Reading a nanobody interface on an ApaG domain

One arginine stands out on the surface we study here. It is the only positively charged residue in a patch made mostly of valines, aromatic rings and small polar residues, so it invites a negatively charged partner. The target is the ApaG domain from a Verrucomicrobiales bacterium, and the sequence shown may be one domain of a longer protein. The binder is a nanobody, numbered sequentially along the chain shown. Nothing here is measured in a laboratory: the structures and the effect of every mutation are computed predictions.

Target sequence: MPSLEAPADKPHPFVYFVTIKNNSDKTVKICGRKWVITGSNREKTIVEGDGVVGQFPKISVGDNFSYNSYHVVDSDCVVEGSFFGETDTGIPIFTRIPRFELNVPKWA
Starting binder: EVQLVESGGGLVQAGGSLRLSCVASGITYGIPGMAWYRQPPGNERDWVATIQVFNTDYADSVKGRFTVSRDNAKNTLYLQMNSLEPEDTATYYCWDDYRQIWGQGTLVTVSS

Structure prediction before any mutation:
Amino acid sequence: MPSLEAPADKPHPFVYFVTIKNNSDKTVKICGRKWVITGSNREKTIVEGDGVVGQFPKISVGDNFSYNSYHVVDSDCVVEGSFFGETDTGIPIFTRIPRFELNVPKWA
Amino acid sequence: EVQLVESGGGLVQAGGSLRLSCVASGITYGIPGMAWYRQPPGNERDWVATIQVFNTDYADSVKGRFTVSRDNAKNTLYLQMNSLEPEDTATYYCWDDYRQIWGQGTLVTVSS
């Protein structure tokens, strides 16, 4: 039996969960992130900044850092993301997250 | 535009407590993804605590003494600071991670 949830009259926050796992041979520090949100009308919104959830995690070899946050969207969209940082020896790192979709709940 | 306004700072004796508030304007979904920082005199701004959608995290130096919380109906972030020590003396700032904005800060002075 399908269940319908009525959206609010306001933009929709979608909660996402990320785990960043260090599979390299060096400690890495996460310095920031960039999210590109593409709406159904092909307009792009960029959400970027320093740190993740107000932190600059240092992730030891074999460890991970997990966090949750949100994106606020008006309509169905596609999200692409990346993290940037550096190793403990100062070598820059960059990683991408596979794109994913956010679909605004509909109601009749 | 969104603004963050901290309050509740002041002078307190070591061992005392204070509760800081950060009121956010223009937020309609509550206050997910916010943090507290502090800047001791003559030093860089240090991370203190983060409140996420489902969990909180704290710097080691404040674990067990500080508690971050929020009241979404009032768009207000709180920092309850207990067992204060002179090294907690700093200007405390709230941070909205999504909007990448800072508040103006509130001064906490802990006397020995």
């Amino acid at each position: 039996m399908p269940s319908l949830e009525a959206p609010a009259d306001k933009p929709h926050p979608f909660v996402y969960f990320v785990t960043i796992k260090n599979n390299s041979d060096k400690t890495v520090k996460i310095c920031g992130r960039k999210w590109v949100i593409t709406g159904s009308n092909r307009e792009k919104t960029i959400v970027e900044g320093d740190g993740v959830v107000g932190q600059f995690p240092k992730i030891s070899v074999g460890d991970n850092f997990s966090y949750n946050s949100y994106h606020v969207v008006d309509s169905d969209c596609v999200v692409e993301g990346s993290f940037f940082g550096e190793t403990d020896t100062g070598i820059p790192i960059f990683t991408r997250i596979p794109r994913f979709e956010l679909n605004v709940p509909k109601w009749a | 535009e969104v603004q963050l306004v901290e309050s509740g700072g002041g002078l307190v004796q070591a061992g005392g407590s204070l509760r800081l508030s950060c009121v956010a304007s223009g937020i309609t979904y509550g206050i997910p993804g916010m943090a507290w920082y502090r800047q001791p005199p003559g030093n860089e701004r240090d991370w203190v605590a983060t409140i996420q959608v489902f969990n909180t995290d704290y710097a080691d130096s404040v674990k067990g003494r500080f508690t971050v919380s929020r009241d979404n109906a009032k768009n207000t972030l709180y920092l309850q600071m207990n067992s204060l020590e002179p090294e907690d003396t700093a200007t405390y700032y709230c941070w909205d991670d999504y909007r990448q904005i800072w508040g103006q800060g509130t001064l906490v002075t802990v006397s020995s």

The arginine is the target's Arg33. In the starting model, binder Asp97 in CDR3 forms a salt bridge with it, and the Asp97 side chain also hydrogen-bonds to the target backbone at Val53 and Gly54. CDR2 lies along the target's Val15, Phe17 and Asn68, while CDR1 reaches Tyr70 and Val72. Each mutant below is compared with the incumbent, the best design so far.

The first mutant is F54S, in CDR2. Phe54 packs against the target's Val15 and Phe17, and its backbone hydrogen-bonds to Asn68. What F54S is predicted to do to binding is weaken it, so the start remains the incumbent. The model gives no reliable placement for Ser54. A likely reason is that serine is too small and polar to replace an aromatic ring against Val15 and Phe17.

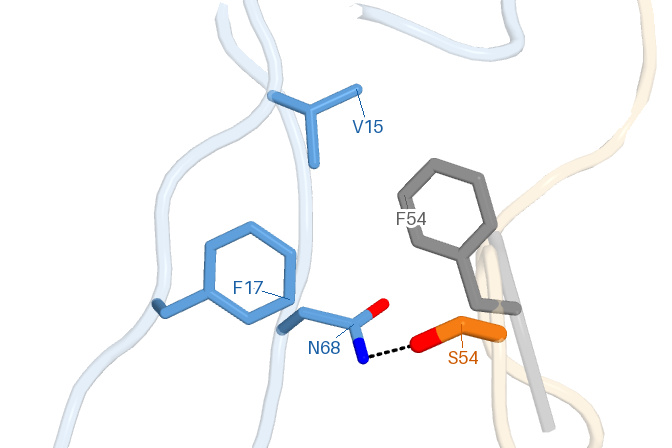
F54S with the old side chain in gray, the new one in orange and the target's Val15, Phe17 and Asn68 in blue. In every panel, a dashed line is a polar contact in that particular model; only those that persist from model to model count as bonds in the text.

Next comes Y98H, in CDR3. Tyr98 packs against the target's Val47 and Tyr70. Y98H is scored, and the predicted verdict is beneficial; this mutant becomes the incumbent. Yet His98 makes only a slight contact with Arg33. Elsewhere, binder Thr50 now packs on Gln55 and binder Phe54 on Asn68. These small gains do not clearly explain the result.

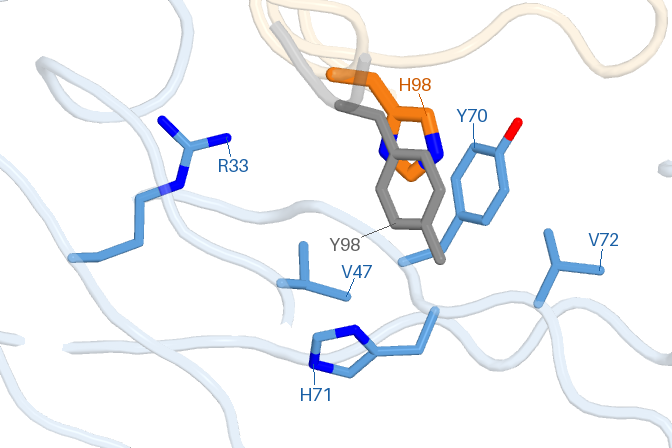
Y98H beside the target's Arg33, Val47, Tyr70, His71 and Val72.

The I31V mutant trims a CDR1 side chain that has no steady contact with the target. On evaluation, this binder is predicted to bind about as strongly as the incumbent, which stays in place. Val31 has no steady contact either. His98 gains a side-chain hydrogen bond to the backbone of Tyr70, while Thr50 loses its packing on Gln55. A small change between two greasy side chains away from the contacts would be expected to matter little.

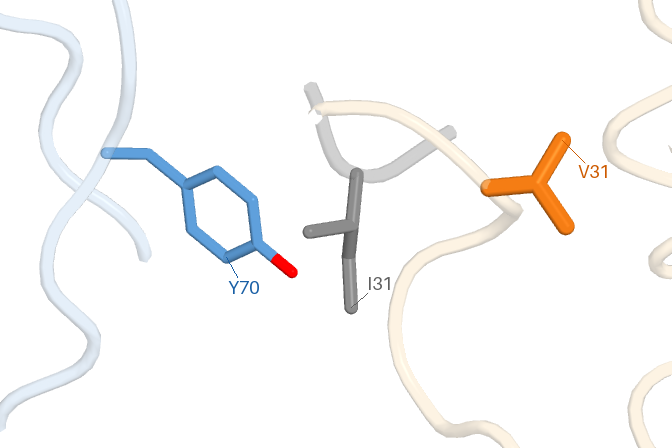
I31V, drawn with the target's Tyr70.

T50V takes us to the start of CDR2. The Thr50 side chain hydrogen-bonds to the backbone of the target's Val53 and packs on Val53 and Gln55. What T50V is predicted to do to binding is weaken it, and the incumbent stands. Val50 only grazes those two residues, although binder Val53 now packs on Tyr70. Valine is close to threonine in size but has no hydroxyl, so the lost hydrogen bond is the probable cause.

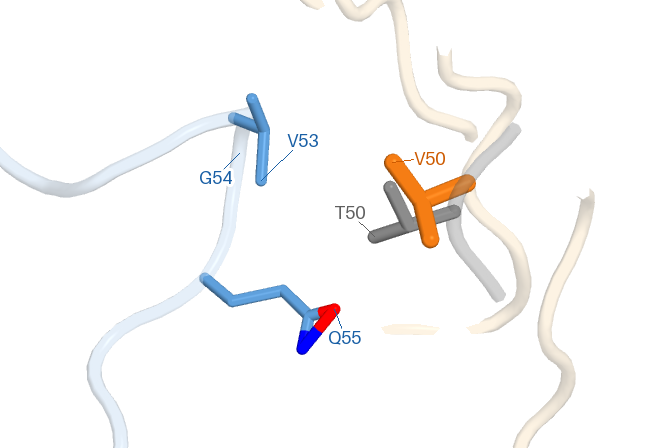
T50V near the target's Val53, Gly54 and Gln55.

Y29S removes a CDR1 ring that packs on the target's Pro13 and Val72. Y29S is scored, and the predicted verdict is inconsequential, so the incumbent is unchanged. Ser29 makes no steady contact. His98 gains a hydrogen bond to the Tyr70 backbone, while Thr50 loses its packing on Gln55 and Phe54 its packing on Asn68. The tyrosine's packing seems to contribute little here.

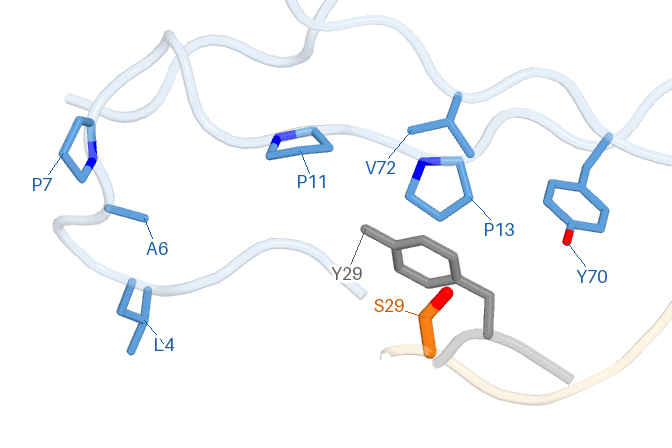
Y29S with nearby target residues, including Pro11, Pro13, Tyr70 and Val72.

V53N changes the middle of CDR2. Binder Val53 packs on the target's Val15 and Ser69, and its backbone hydrogen-bonds to Asn68. On evaluation, this binder is predicted to bind far more weakly than the incumbent, which is kept. Asn53 has no dependable modelled position. The likely trouble is a polar amide where a greasy side chain had met Val15.

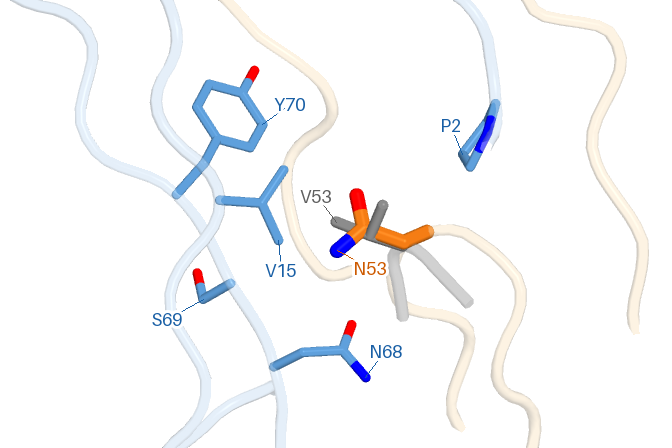
V53N, laid onto the earlier design's pose, with the target's Val15, Asn68, Ser69 and Tyr70.

T50M returns to the residue whose side chain hydrogen-bonds to the target's Val53 backbone and packs on Val53 and Gln55. What T50M is predicted to do to binding is weaken it greatly, and the incumbent stays. The model cannot place Met50 with confidence. Methionine is larger than threonine and lacks its hydroxyl, so both misfit and a lost hydrogen bond are plausible.

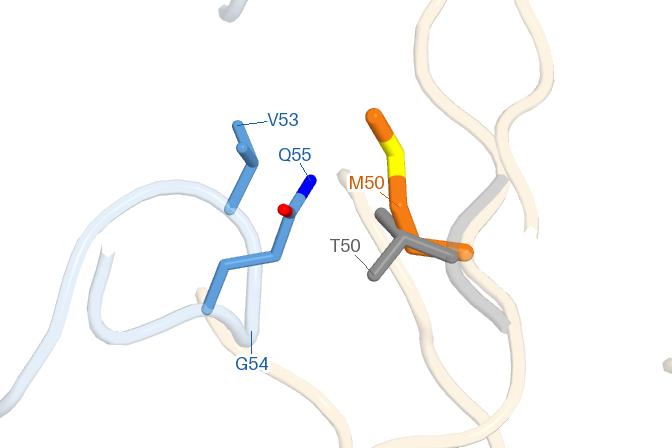
T50M near the target's Val53, Gly54 and Gln55.

Q52S shortens a well-connected CDR2 residue. Gln52 packs on the target's Val53 and Tyr67, and its side chain hydrogen-bonds to both the backbone and the side chain of Asn68. Q52S is scored, and the predicted verdict is strongly detrimental; the incumbent is retained. Ser52 has no trustworthy pose. Serine is probably too short to make the contacts that glutamine makes.

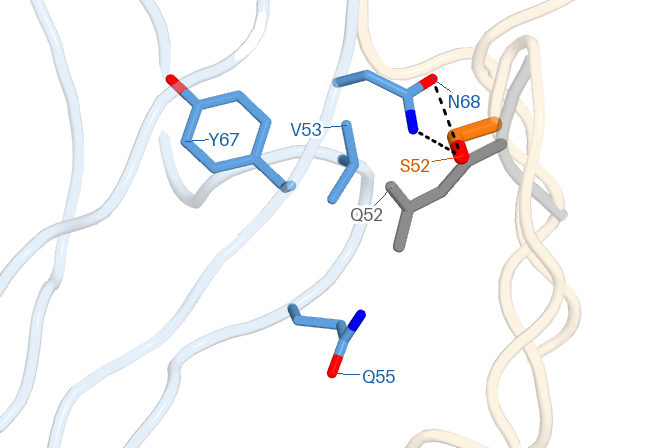
Q52S with the target's Val53, Gln55, Tyr67 and Asn68.

T50L puts a branched greasy side chain in place of the same threonine, with its hydrogen bond to the Val53 backbone and its packing on Val53 and Gln55. On evaluation, this binder is predicted to bind far more weakly than the incumbent, which holds. Leu50 is left without a clear position. As with methionine, the change adds bulk and removes the hydroxyl, and either could be to blame.

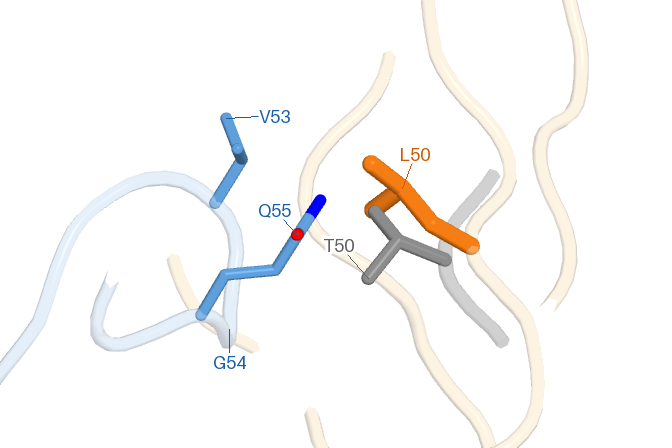
T50L near the target's Val53, Gly54 and Gln55.

D97V acts on the partner of Arg33. The Asp97 side chain makes the salt bridge with Arg33 and hydrogen-bonds to the backbone of the target's Val53 and Gly54; its own backbone also bonds to Arg33, and it packs on Val53 and Gly54. What D97V is predicted to do to binding is weaken it severely, so the incumbent remains. Val97 cannot be placed reliably. Valine has no charge to offer Arg33, which is the simplest explanation.

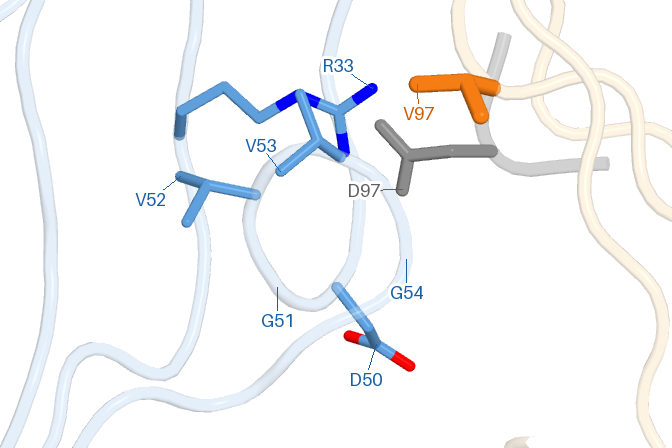
D97V with the target's Arg33, Asp50, Val53, Gly54 and their neighbors.

N55D swaps an amide for an acid in CDR2, where the Asn55 side chain hydrogen-bonds to the target's Asn68. N55D is scored, and the predicted verdict is beneficial, making this mutant the new incumbent. Asp55 keeps the hydrogen bond to Asn68, and His98 gains one to the Tyr70 backbone. The contact at position 55 is the same in kind, so it does not tell us why the prediction improves.

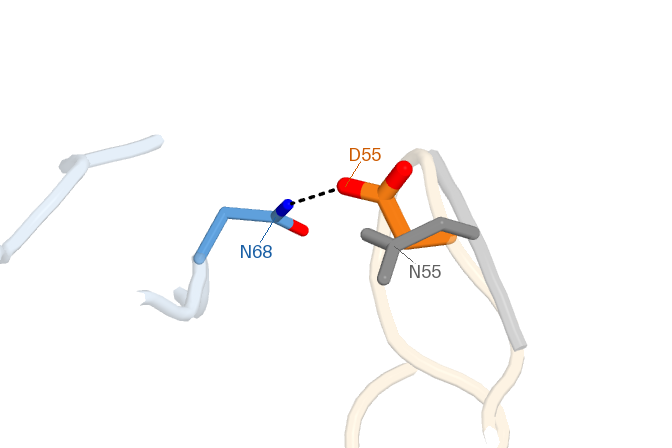
N55D beside the target's Asn68.

H98Y restores the starting tyrosine, now beside Asp55. In the incumbent, the His98 side chain hydrogen-bonds to the backbone of Tyr70 and packs on that residue. On evaluation, this binder is predicted to bind more weakly than the incumbent, which is kept. Tyr98 packs more widely, on the target's Val47, Tyr70 and His71, but loses the hydrogen bond. That loss may contribute, though the bond was absent when histidine first replaced tyrosine, so it cannot be the whole story.

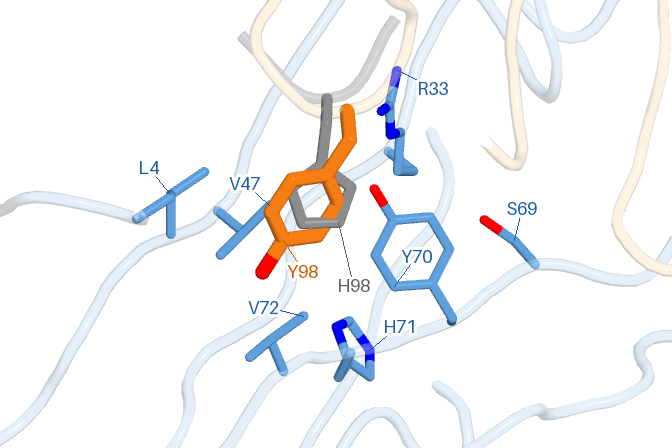
H98Y among target residues including Arg33, Val47, Tyr70 and His71.

V53I adds one carbon to binder Val53, which packs on the target's Val15 and Ser69 and hydrogen-bonds through its backbone to Asn68. What V53I is predicted to do to binding is weaken it greatly, and the incumbent stays. Ile53 keeps all those contacts, but His98 loses its hydrogen bond to the Tyr70 backbone. The extra bulk may fit poorly, though the contacts at position 53 do not show it.

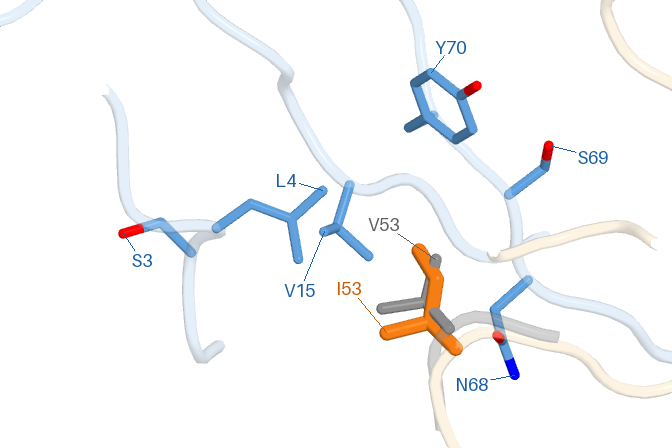
V53I with target residues including Val15, Asn68, Ser69 and Tyr70.

T50V appears again, this time beside Asp55 and His98. Thr50 still hydrogen-bonds to the backbone of the target's Val53 and packs on Val53. T50V is scored, and the predicted verdict is detrimental, leaving the incumbent in place. Val50 packs on both Val53 and Gln55, so contact surface is not what is missing. The absent hydroxyl remains the natural suspect.

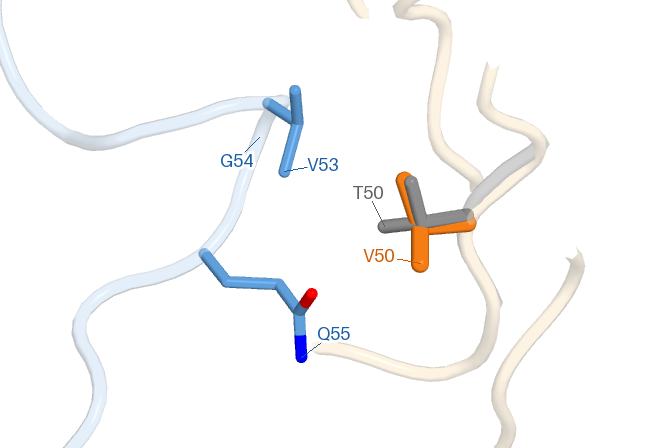
T50V near the target's Val53, Gly54 and Gln55, in the background with Asp55.

G33V gives a side chain to a CDR1 glycine that has no steady contact with the target. On evaluation, this binder is predicted to bind more strongly than the incumbent and takes its place. Val33 packs on the target's Val53, Ser69 and Tyr70. The likely benefit is new greasy contact where glycine offers no side chain.

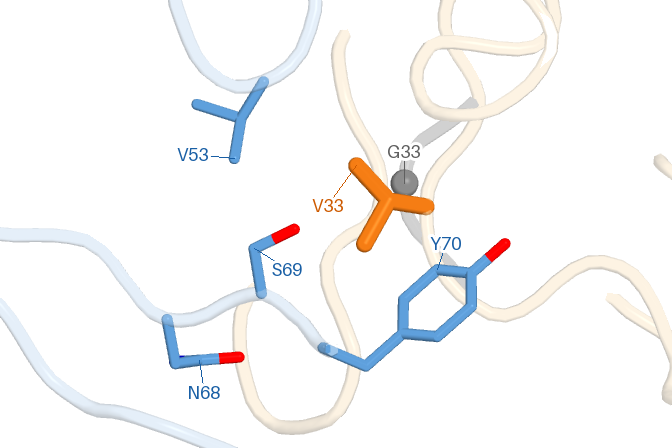
G33V with the target's Val53, Asn68, Ser69 and Tyr70.

H98Y is tested once more, now with Val33 present. His98 packs on the target's Tyr70. What H98Y is predicted to do to binding is weaken it, so the incumbent stands. Tyr98 also packs on Tyr70, while Thr50 loses its packing on Gln55. The contacts at position 98 are too alike to explain the preference.

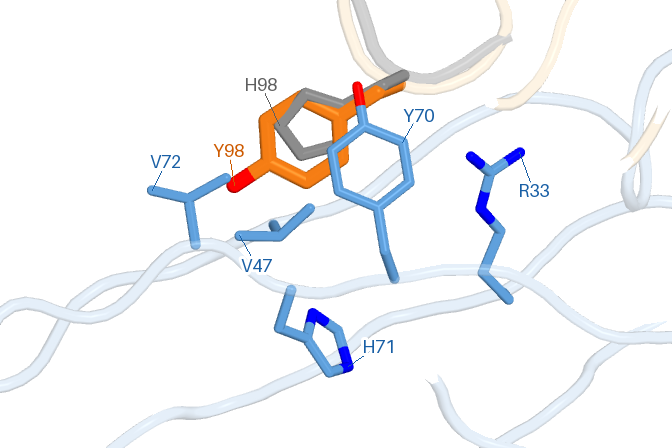
H98Y with the target's Arg33, Val47, Tyr70, His71 and Val72, in the background with Val33.

V53I is likewise repeated beside Val33. Binder Val53 packs on the target's Val15 and Ser69, with its backbone hydrogen-bonded to Asn68. V53I is scored, and the predicted verdict is detrimental; the incumbent is kept. Ile53 retains these contacts and adds Tyr70, while Thr50 loses its packing on Gln55. More contact does not help here, which again hints that the added bulk is poorly accommodated.

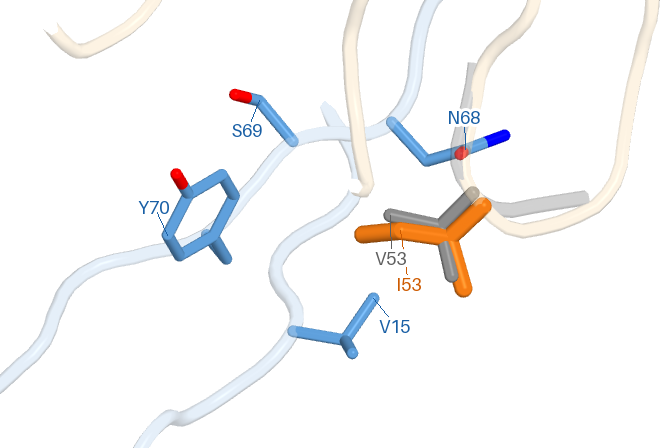
V53I with the target's Val15, Asn68, Ser69 and Tyr70, in the background with Val33.

The best design therefore carries G33V/N55D/Y98H. It is predicted to bind far more strongly than the start, with moderate confidence in the modelled interface.

Final binder: EVQLVESGGGLVQAGGSLRLSCVASGITYGIPVMAWYRQPPGNERDWVATIQVFDTDYADSVKGRFTVSRDNAKNTLYLQMNSLEPEDTATYYCWDDHRQIWGQGTLVTVSS

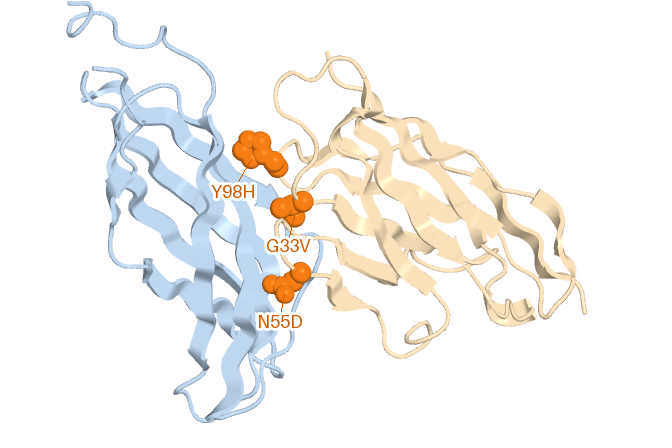
The whole final complex, with the target in pale blue, the binder in pale orange and the side chains that differ from the start as orange spheres.

What does this target want from a binder? The predictions favor an acid at position 97 to pair with the target's Arg33; valine there costs a great deal. At position 50 they favor threonine, whose side chain can hydrogen-bond to the backbone of the target's Val53. Valine, leucine and methionine all do worse, the two larger ones by more. At position 52 they favor glutamine, long enough to engage Asn68, over short serine.

Position 53 of the binder calls for a greasy side chain of valine's size against the target's Val15 and Ser69: asparagine and isoleucine both lose. Position 54 favors phenylalanine over serine beside Val15 and Phe17. Position 33 gains from valine, which reaches the target's Val53, Ser69 and Tyr70. Position 55 favors aspartate over asparagine, and position 98 histidine over tyrosine in three backgrounds, though the contacts fully explain neither choice. Positions 29 and 31 tolerate the changes tried, at least one at a time.

The things to avoid, then, are losing the charge at 97, losing the hydroxyl at 50, shortening 52, and making 53 either polar or larger. The broader lesson is to match chemistry and size before chasing more contact, since the isoleucine and tyrosine mutants show that wider packing can accompany a weaker prediction.